Designing a minibinder against YlbF

The target is the cell fate regulator YlbF from Halanaerobacter jeridensis.

Target sequence: MSLEAKAENLADAIANSSEFEELKDAEAKLEENEEAQSIMQKFQSKQQQVQMMQQTGQEIDEDVKEELQSLRSEMQDNDVISELMSKQQEFNKIMEEVNNVLSTAIQGEEEDCGHDHGGCAGGCC

Starting binder sequence: SRKEDIEKIISFLERQLAFAIFDYIEAIDAADDADDDKGEEAEEEVERMMEKSERIKAILRLALS

Computed backbone of the complex, before any changes:
């Protein structure tokens, strides 16, 4: 089986999860809500601004901090956005499980040398 | 389609990181008095999230070609 075919199987497994479907449903509701769309566009614009400041080593000034706090309050007060954020957190949990599996496989983690050493005379403890 | 699903999964991973950056900014702001530990912990968490996210996106992009 090719590496591309294995990547396709991973994508299918994620796409079959209820967490993925629920997050897609929450996004669809946001796309139907003009107020939520406007707030999320402001969020995306500010996030890009902050990333640029961080990449150049700039301090985030007081005006930007105030705008972020106001934006967070707007997002928390919007029911459609609050639901999206909740479903995003559930999706994050399954992606963390995927990351754990990948980290174990890549690192080849064996924390106990001789785990299977019942009765072996090995030089390890 | 699978391609559309992959593009959505990637976009949701990017949103995860975007939200984590907002949380990091709040943690820095809360820590500006004398308690720098919360800001440092939040920064380390964002870095871990970035690293994990890039790994999964790289794998998924193999299926887009």
């Amino acid at each position: 089986m090719s590496l591309e075919a294995k990547a396709e199987n991973l994508a299918d497994a994620i796409a079959n999860s209820s967490e993925f479907e629920e997050l897609k449903d929450a996004e669809a509701k946001l796309e139907e809500n003009e107020e939520a769309q406007s707030i999320m566009q402001k969020f995306q614009s500010k996030q890009q601004q902050v990333q640029m400041m961080q990449q150049t080593g700039q301090e985030i000034d007081e005006d930007v901090k105030e705008e972020l706090q106001s934006l967070r309050s707007e997002m928390q007060d919007n029911d459609v956005i609050s639901e999206l954020m909740s479903k995003q957190q559930e999706f994050n949990k399954i992606m963390e499980e995927v990351n754990n599996v990948l980290s174990t496989a890549i690192q080849g983690e064996e924390e106990d040398c001789g785990h299977d050493h019942g009765g072996c005379a090995g030089g390890c403890c | 389609s699978r391609k559309e699903d992959i593009e959505k999964i990637i976009s949701f991973l990017e949103r995860q990181l975007a939200f984590a950056i907002f949380d990091y900014i709040e943690a820095i702001d809360a820590a500006d008095d004398a308690d720098d530990d919360k800001g440092e912990e939040a920064e380390e968490e964002v870095e871990r999230m970035m690293e994990k996210s890039e790994r999964i996106k790289a794998i998924l992009r193999l299926a887009l070609s």

Every structure and binding outcome described here is a computed prediction rather than a measurement.

Suppose D5Y, R15K and F22R are introduced together into the starting binder, our first incumbent. What happens to its binding? It is predicted to weaken greatly, and no reliable bound structure emerges. In the incumbent, these positions all lie on the first helix: D5 rests against target A15 and F20, R15 forms a salt bridge with target E27, and F22 sits among target F43, L68 and L71. Putting a charge in that hydrophobic patch is a plausible cause, but the substitutions cannot be judged separately.

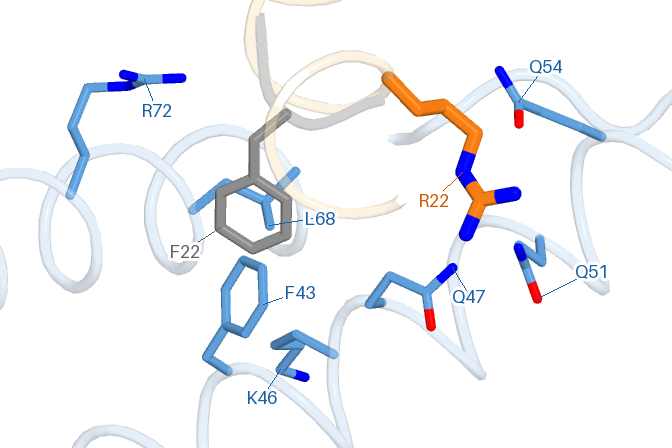
F22R, laid onto the earlier design's pose near target F43, L68 and R72, with the old side chain gray, the new one orange and target residues blue. Throughout, dashed lines are the polar contacts of just the one model drawn; a bond that most other predictions lack is treated as absent in the text.

After F22H alone, does the binder hold the target more or less avidly? Far less avidly, the prediction suggests, again with no dependable pose. Histidine keeps a ring, but a smaller and more polar one. Target F43, L68 and L71 seem to need a nonpolar partner.

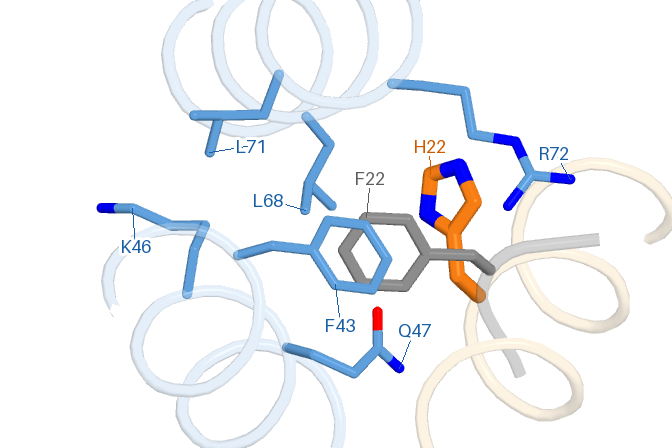
F22H with target F43, L68, L71 and R72.

Does E26I raise, lower or preserve binding? It is predicted to preserve it, and the incumbent stays. On the first helix, the binder trades a salt bridge with target R72 for packing against target L68 and R72. Either the new packing compensates or the bridge contributes little.

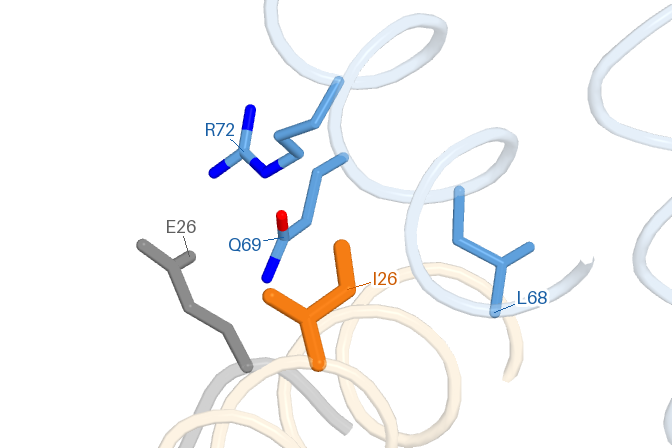
E26I with target L68, Q69 and R72.

What does F12L do to the interaction? In the prediction it loosens it severely, leaving no trustworthy pose. Binder F12, on the first helix, lies against target F20, L23, K24 and F91, and its backbone hydrogen-bonds to target Q88. Leucine may fill this space less well, though there is no reliable structure to check that against.

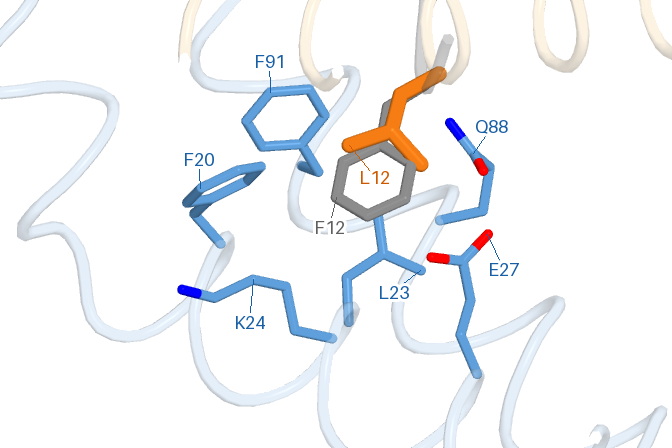
F12L with target F20, L23, K24 and F91.

Does the K52M design bind more tightly or more loosely than the incumbent? More tightly, by prediction, and it becomes the new incumbent. On the second helix, lysine forms a salt bridge with target E96 and touches target N99. Methionine gives up the bridge but packs against both residues and reaches target M95, while binder R55 gains a hydrogen bond to target N99. A flexible, nonpolar chain beside M95 appears to be worth more than the charge pair.

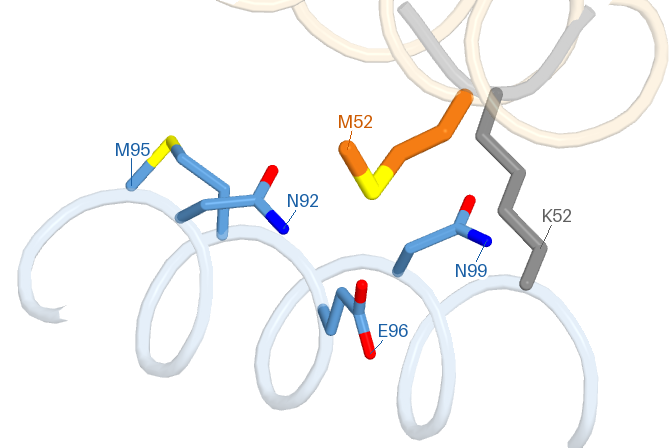
K52M with target M95, E96 and N99.

Suppose someone swaps in F12L now that M52 is present. Is that an upgrade? No, the predicted result is more of a wash, and F12 stays. Leucine keeps target F20, L23 and F91 and the backbone bond to target Q88, losing its contact with target K24. The ring is therefore not always required. Perhaps M52 steadies the complex enough to tolerate a smaller side chain, but the contacts do not settle why the same substitution fares so differently.

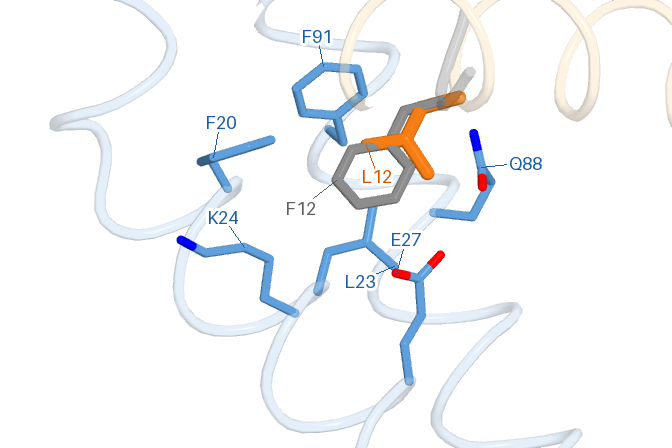
F12L in the M52 binder, with target F20, L23, K24 and F91.

If A30E is introduced, what happens to binding? Probably very little, according to the model, so the incumbent is unchanged. Neither alanine nor glutamate at this first-helix position makes a lasting contact with the target, leaving the added charge without a partner there.

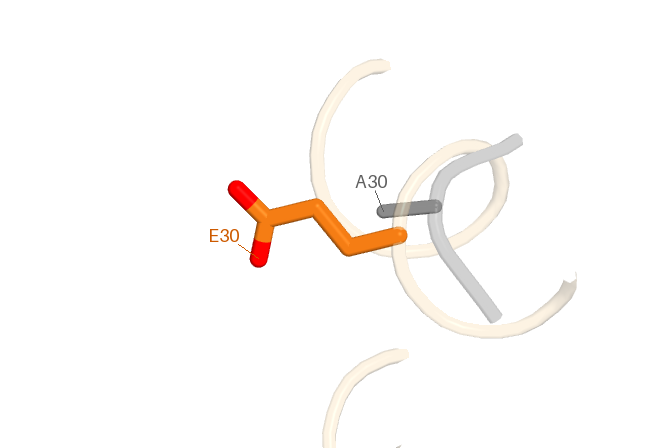
A30E, with no target residue close enough to be drawn.

After K8R, is binding more or less avid? Apparently neither, as modelled, and lysine stays. Both side chains reach from the first helix to lie against target F20 and K24 and form a salt bridge with target E27. Nearby contacts shuffle, but either long, positive residue seems able to do this job.

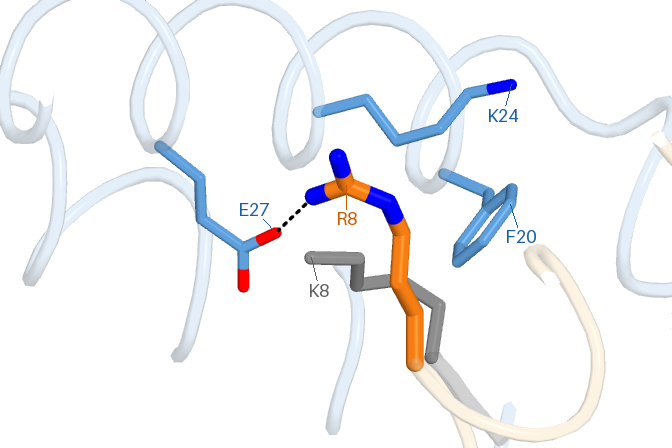
K8R with target F20, K24 and E27.

Does R55V strengthen, weaken or maintain binding? The prediction is that it maintains it, and the substitution is not carried forward. From the second helix, arginine hydrogen-bonds to target N99 and S103 and packs against target L102 and I106. Valine only grazes target N99 and L102. The contacts do not explain why so much can be lost so cheaply, a reminder that a well-connected residue need not be an essential one.

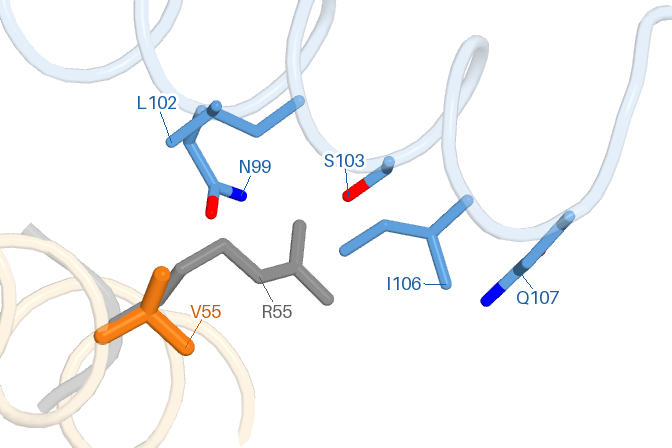
R55V with target N99, L102, S103 and I106.

What does D29W do to the interaction? Nothing notable is predicted, and the incumbent holds. Aspartate on the first helix pairs with target K65, whereas tryptophan spreads across target I60, K65 and L68. As at binder position 26, exchanging a salt bridge for nonpolar contact seems to come out even.

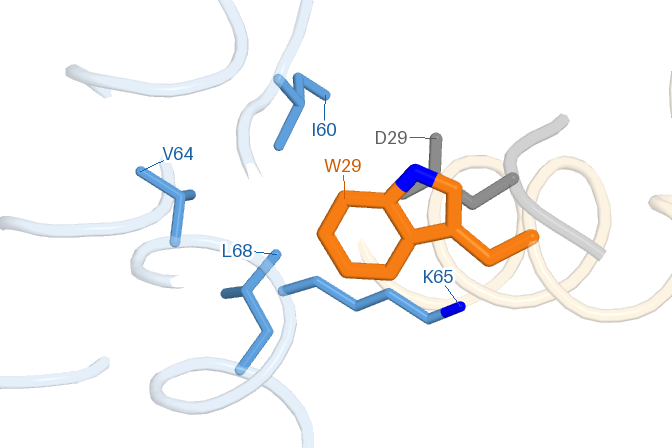
D29W with target I60, K65 and L68.

Would an I9F design bind more tightly or more loosely than the incumbent? Much more loosely, the model says, so it is dropped. Isoleucine on the first helix fits against target I14, F20 and F91. Phenylalanine keeps I14 and F20 but loses F91, touching target A11 and A15 instead. Both side chains are hydrophobic, so shape is the likely issue: the broad ring may not settle where the branched chain does.

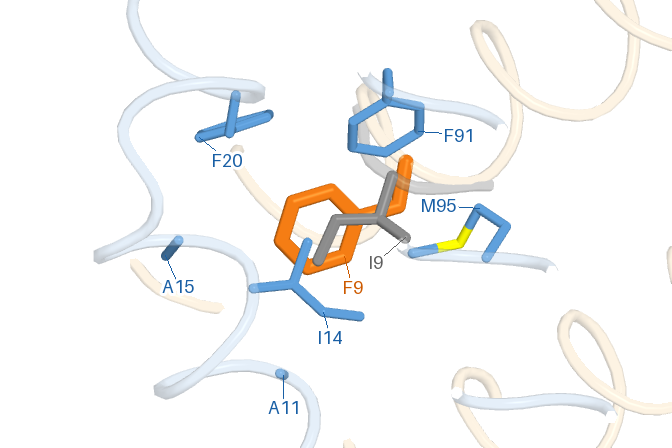
I9F with target A11, I14, A15, F20 and F91.

Suppose R48N is swapped in. Does that count as an upgrade? No, predicted binding is about level, and arginine remains. The shorter, neutral asparagine loses the second helix's salt bridge to target E96 and finds no steady replacement. That bridge appears dispensable.

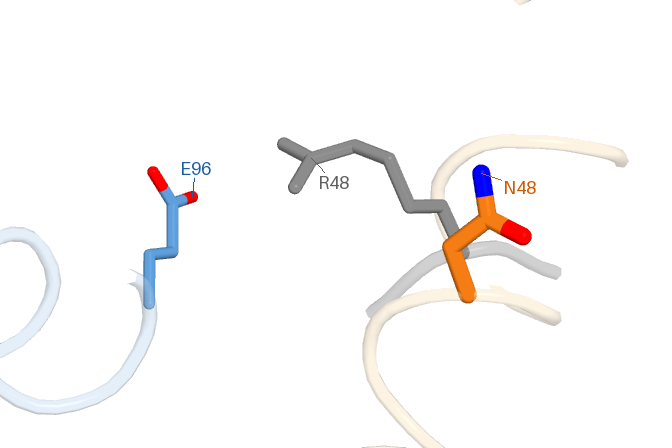
R48N with target E96.

What happens to binding if F12E is introduced? It is expected to weaken sharply, and the design is set aside. Glutamate still touches target L23 and F91 and keeps the backbone bond to target Q88, but it loses target F20 and K24 and brings a negative charge close to target E27. Since leucine is tolerated in this same incumbent, the likely problem is an acid in a largely hydrophobic site, next to another acid.

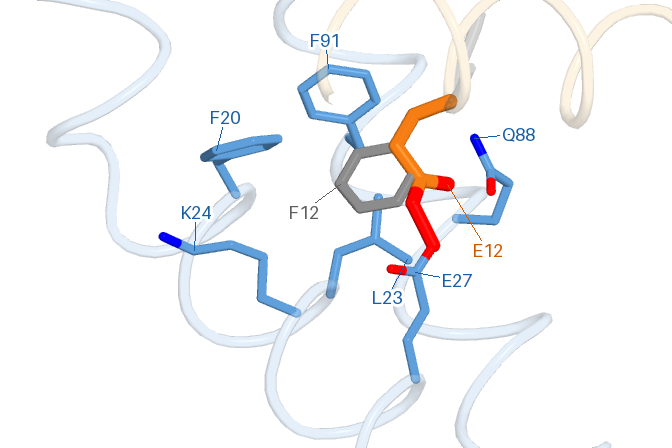
F12E with target F20, L23, E27 and F91.

After R2L, F22W and S65F together, does the binder bind more or less avidly? Less avidly, the prediction indicates, and none is kept. Binder L2 packs against target E8, A11 and D12 but cannot form arginine's salt bridges to the two acids. Binder W22 retains phenylalanine's partners and adds target R72 and M75, while F65, at the binder's tail, has no steady contact. The bridge from binder K8 to target E27 also disappears. Lost charge pairs or crowding by tryptophan could be responsible, but neither is tested alone.

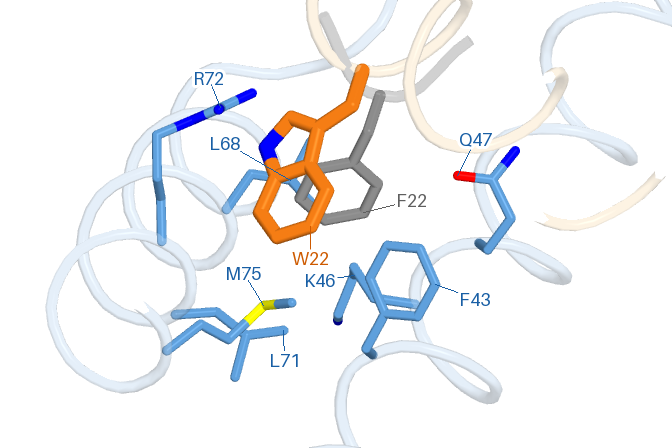
F22W with target F43, L68, L71, R72 and M75.

Does the combination of Q16N, I59F and A63L raise, lower or preserve binding? It lowers predicted binding by a wide margin, so the incumbent stays. Binder N16, on the first helix, keeps target Q88 and N92 and adds a hydrogen bond to the latter. On the second helix, F59 adds target L3, K6 and L10 to isoleucine's partners, A7 and L102, while L63 adds target E4 to A7 and E8. The extra bulk may hold the helices apart, although no single substitution can be blamed. More contact does not guarantee a better fit.

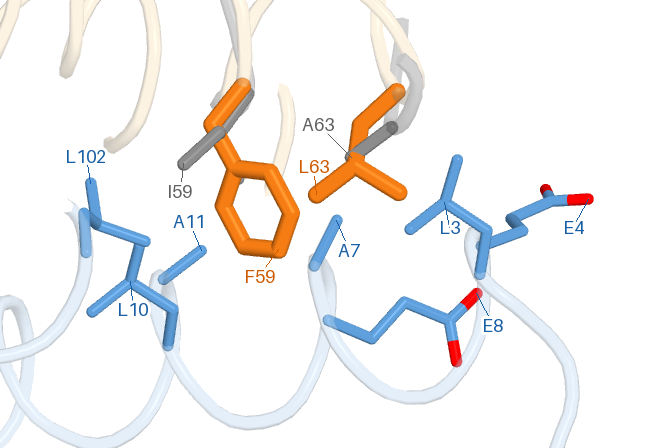
I59F and A63L with target L3, E4, A7, E8, L10 and L102.

What do Q16R, F19Y and I59E together do to the interaction? They are predicted to loosen it greatly, and all are discarded. Binder R16 keeps target N92 but loses Q88. On the same helix, F19 lies among target F43, M75, M85 and Q88, of which tyrosine retains only F43. Binder E59 leaves target A7 and L102 for L10. Adding a hydroxyl and a charge to two mostly nonpolar sites plausibly disrupts packing, though the share of each substitution is unknown.

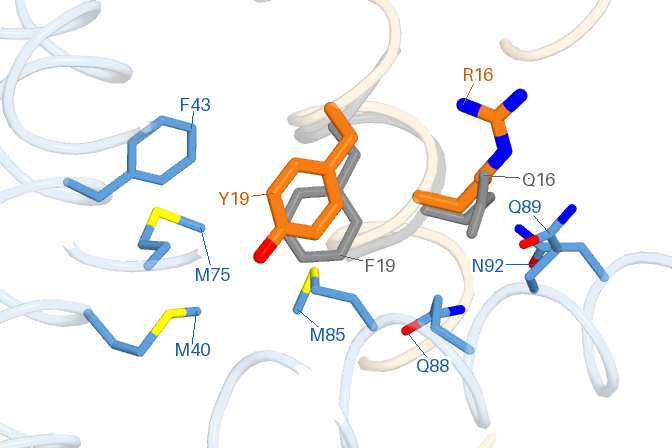
F19Y and Q16R with target F43, M75, M85, Q88 and N92.

Does a design with D5N, D29I and S53A bind more tightly or more loosely than the incumbent? More tightly, as computed, and all three pass into the new incumbent. Binder N5 keeps aspartate's contacts with target A15 and F20 without the charge. Binder I29 trades the salt bridge to target K65 for packing on target I60 and K65. Position 53, on the second helix, has no steady target contact either way, though alanine generally favors a helix more than serine does. Any of these could help. Since D29W also reaches target I60 with no clear gain, that contact alone is not an adequate explanation.

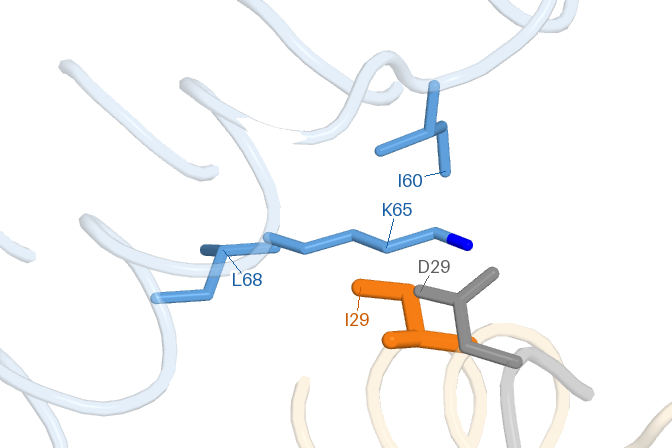
D29I with target I60, K65 and L68.

Suppose someone swaps K8R into this incumbent. Is it an upgrade here? No, the prediction is again a wash, and lysine is retained. Arginine keeps target F20 and the salt bridge to target E27. It also touches target K24, but that brings two positive charges together, which may offset the added contact.

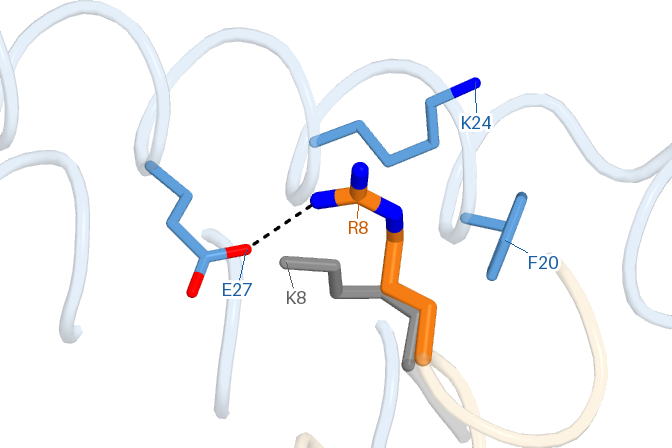
K8R in the updated binder, with target F20, K24 and E27.

If M52Y is introduced, what becomes of binding? It would probably weaken, by the model's account, so methionine stays. Tyrosine meets the same target residues, M95, E96 and N99, so the contacts alone do not explain the drop. With both lysine and tyrosine faring worse, the site may prefer a chain that is both nonpolar and pliable.

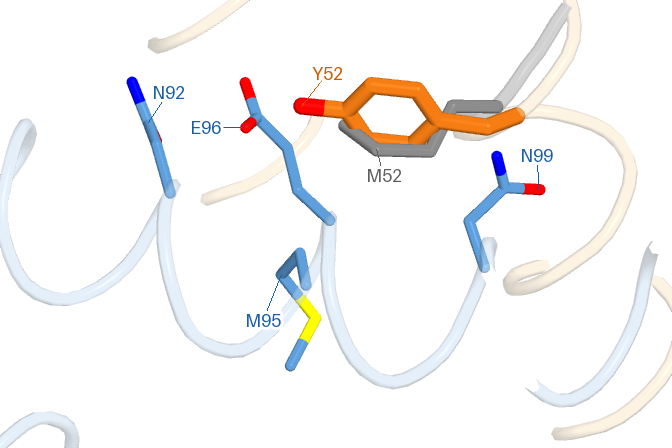
M52Y with target M95, E96 and N99.

The best design overall carries D5N, D29I, K52M and S53A. It is predicted to bind better than the starting binder, with a confidently modelled interface.

Final binder sequence: SRKENIEKIISFLERQLAFAIFDYIEAIIAADDADDDKGEEAEEEVERMMEMAERIKAILRLALS

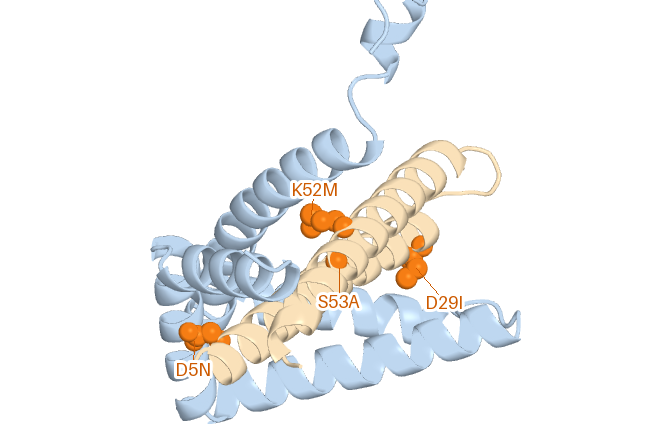
The whole final complex, with the target pale blue, the binder pale orange and side chains that differ from the start as orange spheres.

What does this target want from a binder? The predictions favor well-fitted hydrophobic side chains along both helices. On the first, they favor isoleucine at binder position 9 against target I14, F20 and F91, and phenylalanine at 22 against target F43, L68 and L71. Position 12 does best kept nonpolar, with phenylalanine safer than leucine, which is tolerated only in the design with M52. On the second helix, they favor methionine at 52 beside target M95. Binder F19, I59 and A63 look worth keeping, and N5, I29 and A53 help as a set, though the evidence for all of these comes from combined substitutions.

The predictions allow more freedom at binder positions 26, 30, 48 and 55, and accept lysine or arginine at 8, opposite target E27. They argue against histidine at 22, an acid at 12, and the aromatic rings tried at 9 and 52. Overall, they favor matching the shape of the target's nonpolar patches over simply adding bulk or preserving every salt bridge.